# A helical minibinder against a Vibrio DUF2913 family protein

The target is a DUF2913 family protein from Vibrio, possibly a single domain of it: MSNSIDVNLSTWVERGAIEIPDSPKFKRIMLRRILNKGAVIKRLHDSNWEKISSQVELTMPFNGEKLNERFRISKRDFPVLLSELNHCENRSWLLPILFQLGLLYHQSGEAIINRFLGNVNTNNEQGSSQNSPQIPEAKSPQTDPADLVSTELVDNLTSSGLIS

The starting design is a 77-residue minibinder: SLPRLLRLERRVQRYKRQIRAKSRKLAKVANRVQRRGKGTKKDVKRIHQLKGQINTLKGKLFLTKLSRSEEAHRMSQ

Predicted complex (target, then binder):
Amino acid sequence: MSNSIDVNLSTWVERGAIEIPDSPKFKRIMLRRILNKGAVIKRLHDSNWEKISSQVELTMPFNGEKLNERFRISKRDFPVLLSELNHCENRSWLLPILFQLGLLYHQSGEAIINRFLGNVNTNNEQGSSQNSPQIPEAKSPQTDPADLVSTELVDNLTSSGLIS
Amino acid sequence: SLPRLLRLERRVQRYKRQIRAKSRKLAKVANRVQRRGKGTKKDVKRIHQLKGQINTLKGKLFLTKLSRSEEAHRMSQ
Repeated sequence: MSNSIDVNLSTWVERGAIEIPDSPKFKRIMLRRILNKGAVIKRLHDSNWEKISSQVELTMPFNGEKLNERFRISKRDFPVLLSELNHCENRSWLLPILFQLGLLYHQSGEAIINRFLGNVNTNNEQGSSQNSPQIPEAKSPQTDPADLVSTELVDNLTSSGLIS
Repeated sequence: SLPRLLRLERRVQRYKRQIRAKSRKLAKVANRVQRRGKGTKKDVKRIHQLKGQINTLKGKLFLTKLSRSEEAHRMSQ
């Protein structure tokens, strides 16, 4: 039984499902955390795994953003994920399924948060009958219009040779 | 727990504000370079520094969101 393994994750991610960090360090941490959540769910629902895995395969995206990343899984940081990978017969089949399952779990957690916290209105402008304070900047997480403009502008400057 | 979920939510909002603030600074420098038609060595260094800082904050934001969703699931059990 290995205390760590190297894995390759090759899978599609639906555009907008999560914001994938540009930094390789944070991307790899993200991927491992999502995979481990998929592994925890597999363990919790092991008696239904064939049904769950079949349903995930039916809903897996075929376009969007392609991930093709290599990284190391250690027992210290991700014992559940490592255990599942050490005992599986086909890692290349299992890894994309665990990733999609972990994504689904994360998205359902976001929906729960919206029910707990998202009933706060965005009322900086009073509508007809709505009149509650809003959590500031409750819009899309980090796709701030200023952020989009600055990213595109820097790309344009680089491609035009104005900066290196 | 609700206190932990609220702490994670505040942290998410803090990272979002920091990203927005640095993105505005980046846009100002980039627009200045575009108006002048060239970037000085200081401009280039500042643009790369701000991009790096934004990327780090985006990574921290994402990890905090994962923790927040995990806490939300724990509370729904």

The binder is a pair of helices joined by a loop. The later part of helix 2 lies across a mixed surface of the target, with hydrophobic Phe26, Ile29, Met30 and Ile34 beside positively charged Arg33 and Lys37, and then runs along the target helix carrying Tyr105 to Leu117. At the binder's other end, the loop and its flanking helical stretches meet the target's C-terminal region, from Asp144 to Ile163.

All structures and outcomes here are computed predictions, and none has been measured in the lab. Each variant is made from the best design so far and compared with it.

## The loop and helix 1

The first variant changes Gly39 to Leu in the binder's loop, and predicted affinity is about the same. Gly39 makes a backbone hydrogen bond with target Leu162, whereas the leucine rests against target Leu157. Binder Val33 and Gln34 lose their own contacts with that residue, and binder Ile47 leaves target Ile163. This looks like an even trade, and glycine stays.

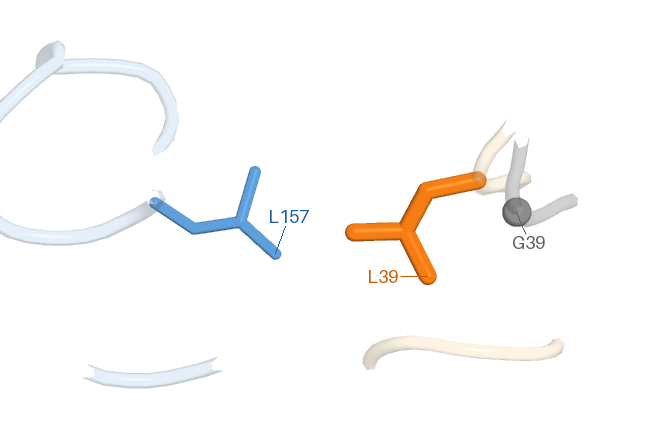
Gly39 to Leu near target Leu157, with the old binder laid onto the new pose, the old residue in gray, the new one in orange and the target in blue. Here and below, any dashes link polar atoms that lie close in one sampled model; the discussion ignores those that don't recur across predictions.

Changing Glu9 to His, early in helix 1, gives a predicted gain. Both side chains lie against target Leu117, so the contacts alone do not explain it. A largely neutral ring may be easier to hold beside a hydrophobic residue than a carboxylate, which prefers water. His9 is carried forward.

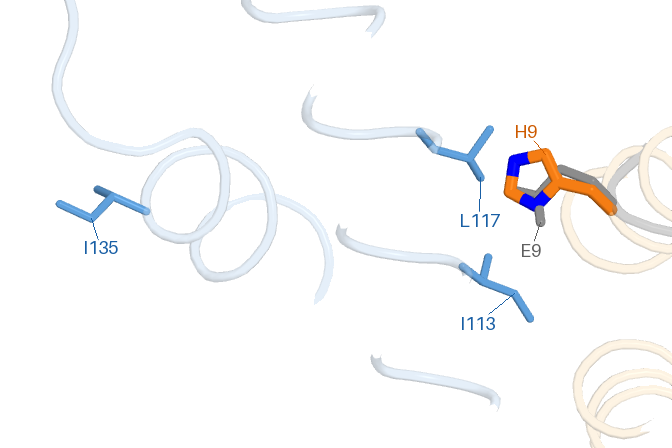
Glu9 to His, with target Ile113, Leu117 and Ile135.

## Along helix 2

With Ile54 changed to Met, in the middle of helix 2, predicted affinity is essentially unchanged. The isoleucine only grazes target Asp147, and the longer methionine brushes both Asp147 and Ser150. Binder Ser23 picks up a hydrogen bond to target Ser150, to no evident benefit. Neither side chain at position 54 seems to bury much surface, and isoleucine stays.

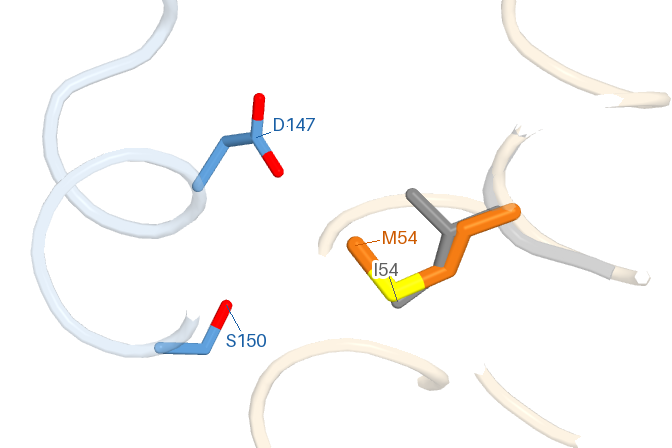
Ile54 to Met, with target Asp147 and Ser150.

Changing Ala72 to Asn, near the end of helix 2, brings a large predicted loss. The alanine's methyl group sits against target Ile112 and Ile113. With asparagine, the binder cannot be placed reliably, so there are no new contacts to read. A larger, polar amide probably fits poorly against these isoleucines, whose side chains offer it no hydrogen bonds. Ala72 is retained.

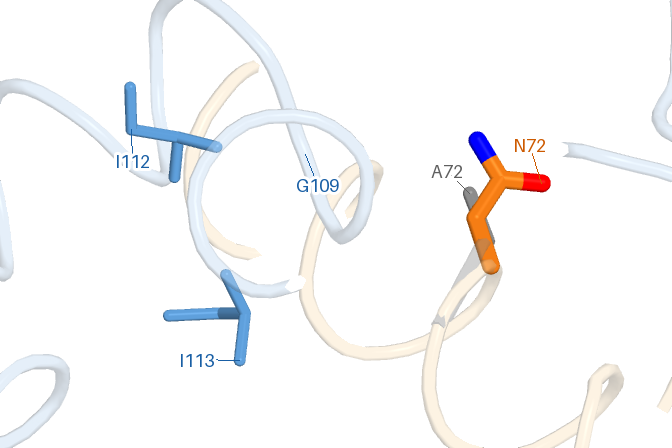
Ala72 to Asn, with target Gly109, Ile112 and Ile113.

Early in helix 2, changing Ile47 to Leu leaves predicted affinity about level. Either isomer makes hydrophobic contact with target Val154 and Ile163. In the variant, binder Lys51 and Ile54 also reach target Thr151, and the lysine forms a salt bridge with target Asp155. These additions bring no clear advantage, so the change is not kept.

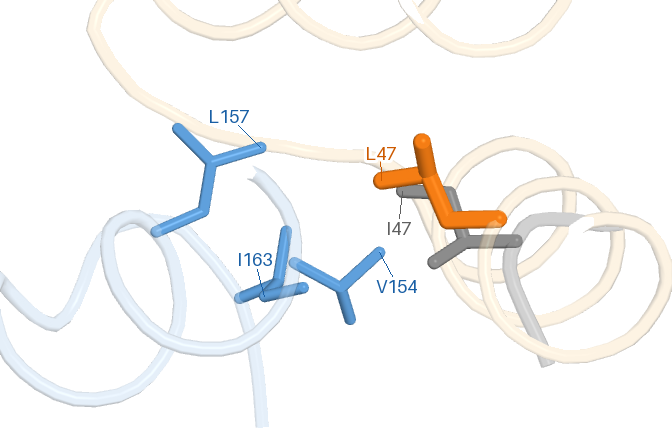
Ile47 to Leu, with target Val154, Leu157 and Ile163.

## The later part of helix 2

The next variant changes binder Leu66 to Asp, and predicted affinity is lower. Leucine lies against target Arg33 and His106, while aspartate forms salt bridges with target Arg33 and Lys37. Meanwhile, binder Glu70 loses its own bridge to that arginine, binder Ser69 loses its hydrogen bond to target His106, and binder Thr56 leaves target Phe26. The new charge pairs apparently fail to repay what is given up, and leucine stays.

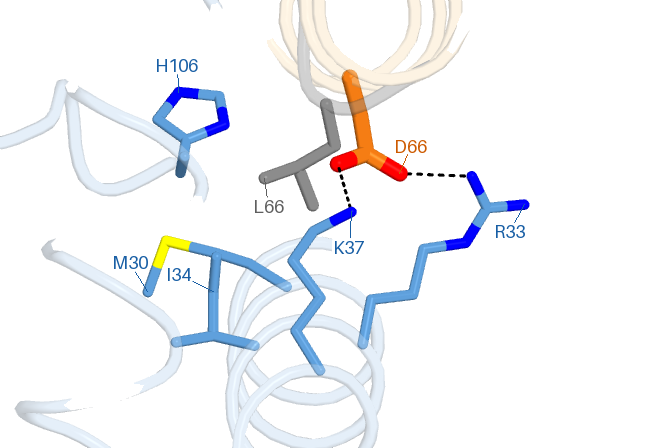
Leu66 to Asp, with target Met30, Arg33, Ile34, Lys37 and His106.

Changing His73 to Ile, near the binder's C-terminus, raises predicted affinity. Histidine lies against target Tyr105, Ser108 and Gly109, hydrogen bonding to the serine and to the backbone of the other two. Isoleucine covers the same residues without those bonds, which suggests that nonpolar fit matters more here. Binder Phe62 also shifts from target Ile18 to Glu19, Ile20 and Pro21, so the effect may not be wholly local. Ile73 joins His9 in the best design so far.

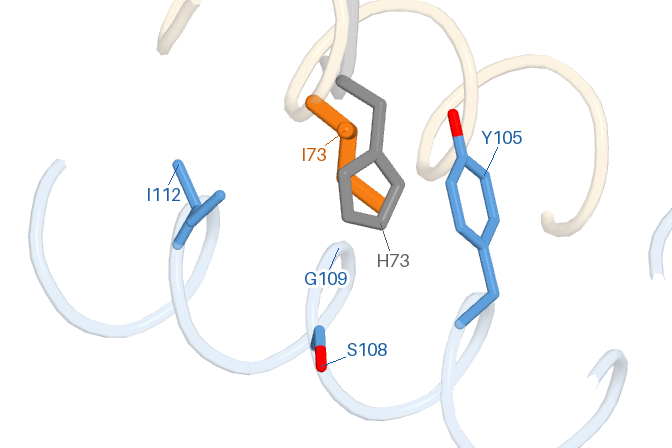
His73 to Ile, with target Tyr105, Ser108, Gly109 and Ile112.

The change of Leu66 to Asp comes up again, now alongside Ile73, and the predicted loss is large. In this background, leucine contacts target Met30 and Ile34 as well as Arg33 and His106. Aspartate again pairs with target Arg33 and Lys37, and binder Thr56 again leaves target Phe26. The leucine's fuller hydrophobic seat may be why replacing it costs more this time. Leu66 remains.

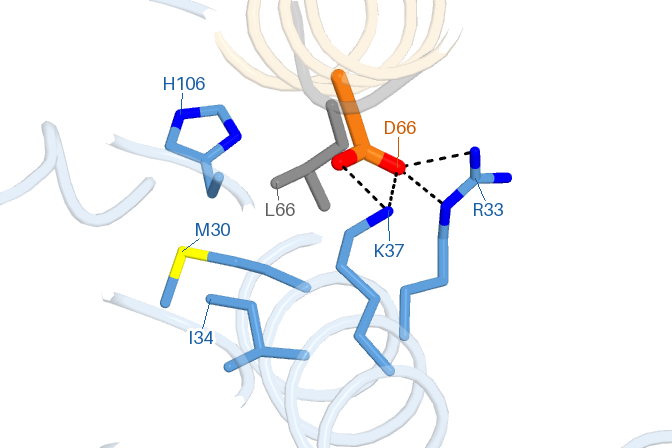
Leu66 to Asp in the Ile73 design, with target Met30, Arg33, Ile34, Lys37 and His106.

A turn further along, changing Ser69 to Pro makes predicted affinity far lower. Serine hydrogen bonds to target His106 and sits close against it and Gly109. The proline variant yields no trustworthy model of the complex. Proline lacks both the hydroxyl and the backbone NH that a helix needs, so it probably disturbs this whole segment. Serine is kept.

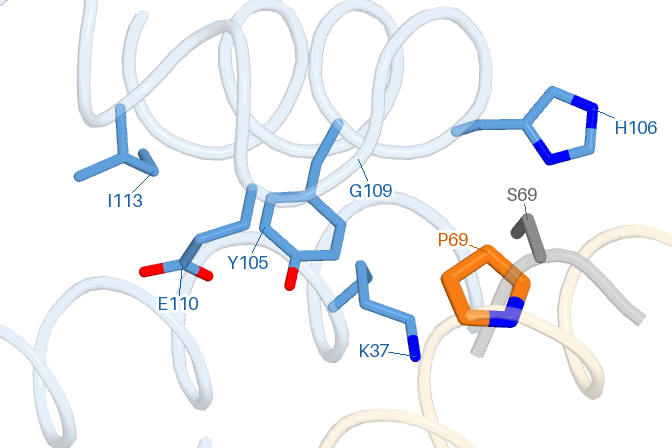
Ser69 to Pro, with target residues including His106, Gly109 and Glu110.

Next door, changing Glu70 to Lys produces a large predicted loss. Glutamate forms a salt bridge with target Arg33 and lies against Lys37. The variant's placement is too uncertain to interpret, but a lysine would be expected to turn attraction into repulsion beside these positive residues. Glu70 stays.

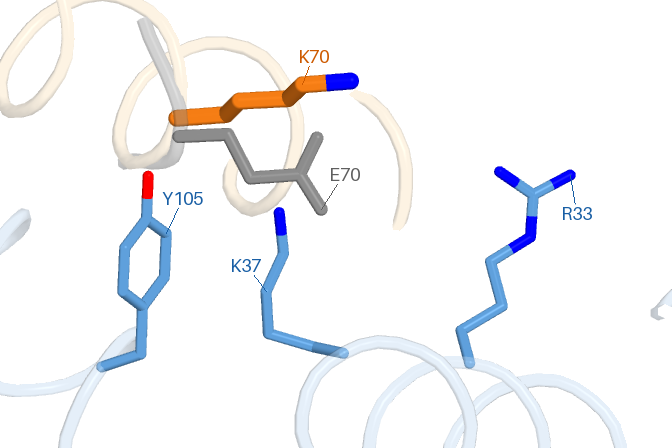
Glu70 to Lys, with target Arg33, Lys37 and Tyr105.

## Facing target Pro21 and Phe26

When Gly59 in helix 2 is changed to Phe, predicted affinity is much lower. Glycine only skims target Pro21 and Phe26, while the new ring presses on target Phe26 and Ile29. However, binder Lys60 loses target Phe26, and binder Phe62 moves off target Glu19 and Ile20 and onto Ile34. Contacts change as far away as binder Leu5 and Ser69. The ring's bulk seems to shift how the binder sits, even though its chemistry suits the patch, and glycine is retained.

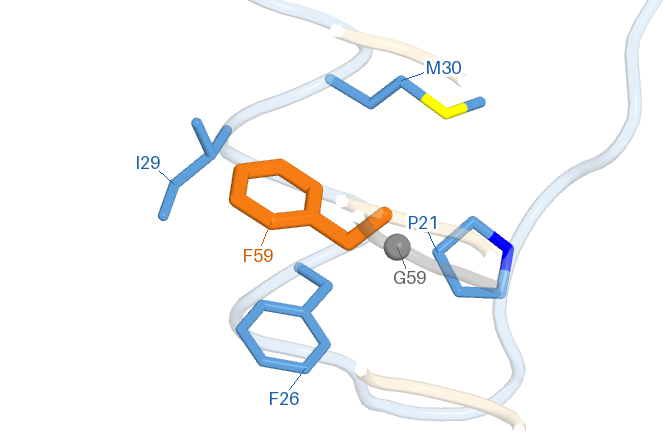
Gly59 to Phe, with target Pro21, Phe26, Ile29 and Met30.

One turn on, changing Phe62 to Ala gives a large predicted gain. Phenylalanine contacts target Glu19, Ile20, Pro21 and Met30. Alanine keeps only Pro21 and Met30, while binder Glu70 gains a salt bridge with target Lys37. A plausible reading is that the ring crowds this spot, and that a small residue well suited to a helix lets the binder settle. Ala62 is carried forward with His9 and Ile73.

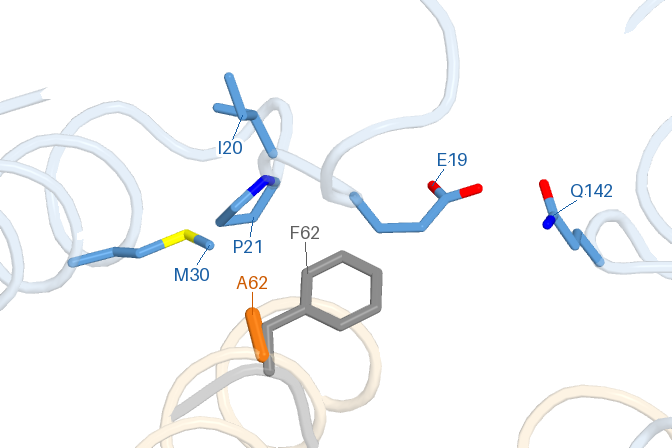
Phe62 to Ala, with target Glu19, Ile20, Pro21, Met30 and Gln142.

## Around the target's C-terminal helix

Changing Ser23 to Glu in helix 1 makes little difference to predicted affinity. In the best design so far, serine has only glancing contact with target Ala146, Asp147 and Ser150, and glutamate merely brushes Asp147. The new carboxylate can presumably turn toward water and avoid the like charge. The change is not kept.

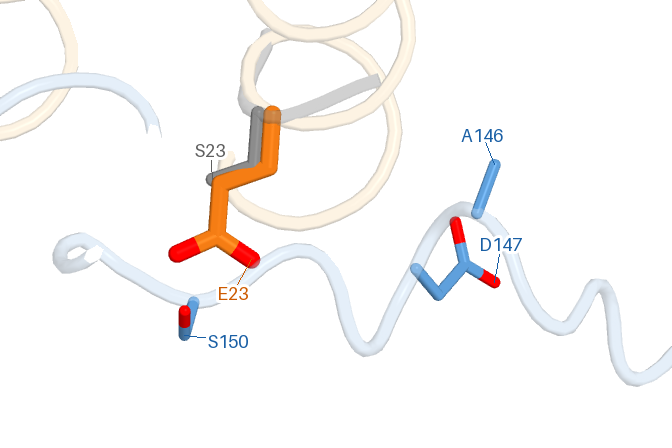
Ser23 to Glu, with target Ala146, Asp147 and Ser150.

A turn along helix 1, the change of Ala27 to His is predicted to be neutral. Alanine lightly touches target Ser150 and Leu153, whereas histidine rests on target Val149 and Leu153. Binder Lys58 also comes to lie against target Asp147. The added contact may be offset by the cost of partly burying a polar ring, and alanine stays.

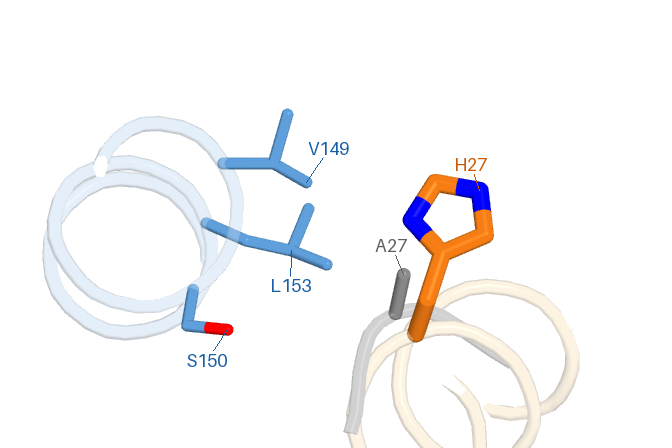
Ala27 to His, with target Val149, Ser150 and Leu153.

On helix 2, changing Gly52 to Lys leaves predicted affinity much as it is. Neither residue makes a consistent contact with the target, which probably explains why the extra length and charge matter so little. Glycine remains.

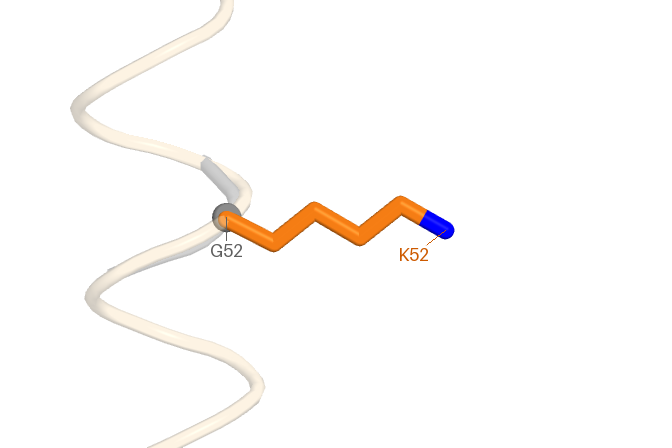
Gly52 to Lys, with no target residue close enough to be drawn.

With Ala30 changed to Val in helix 1, there is no clear predicted gain or loss. Alanine just reaches target Leu153 and Leu157, and valine makes fuller contact with both. Valine is less comfortable in a helix, which might cancel the benefit, and the change is not kept.

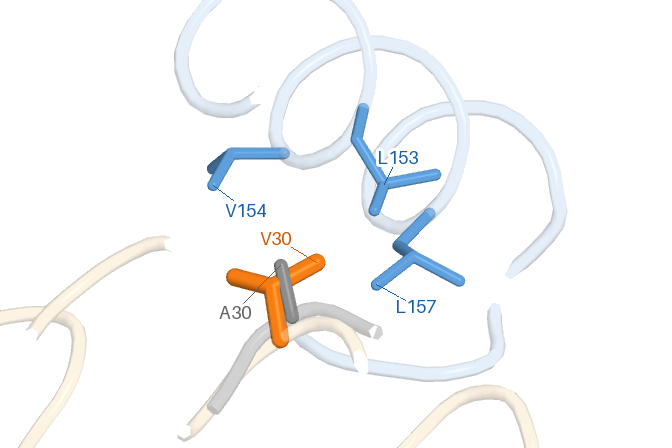
Ala30 to Val, with target Leu153, Val154 and Leu157.

## The whole interface

The best design overall carries Glu9 to His, Phe62 to Ala and His73 to Ile, and its predicted affinity is far higher than that of the start. The complex is modelled with confidence, and the binder's sequence is: SLPRLLRLHRRVQRYKRQIRAKSRKLAKVANRVQRRGKGTKKDVKRIHQLKGQINTLKGKLALTKLSRSEEAIRMSQ

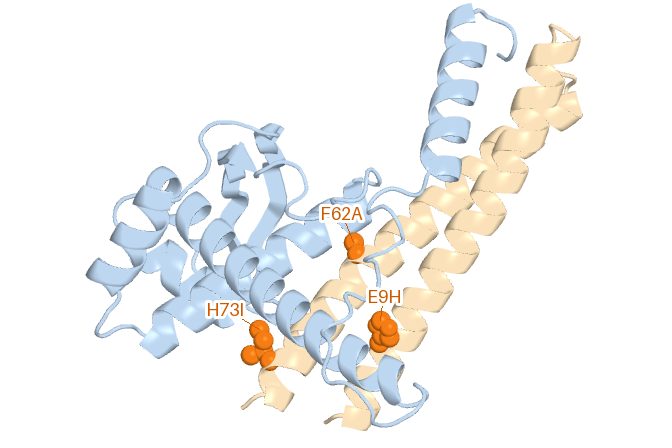
The whole complex, with the target in pale blue, the binder in pale orange and binder His9, Ala62 and Ile73 as orange spheres.

The predictions favor a binder anchored by the later part of helix 2, where all the large effects arise. They favor hydrophobic leucine at binder position 66, against target Met30, Arg33, Ile34 and His106, and isoleucine over histidine at 73, against target Tyr105, Ser108 and Gly109. An acidic side chain at 70 complements target Arg33 and Lys37, and serine at 69 hydrogen bonds to target His106. Small residues are preferred around these, with glycine at 59 and alanine at 62 and 72. On helix 1, histidine at 9 suits target Leu117 better than glutamate does.

The predictions argue against bulky rings at binder positions 59 and 62, aspartate at 66, proline at 69, a positive charge at 70 and a larger polar side chain at 72. The changes tried at 23, 27, 30, 39, 47, 52 and 54 are tolerated but bring no predicted gain, even when they add contacts. What the predictions favor most is a closely seated helix 2, with small side chains where room appears limited, nonpolar ones on the hydrophobic surface and a negative charge facing the target's basic residues.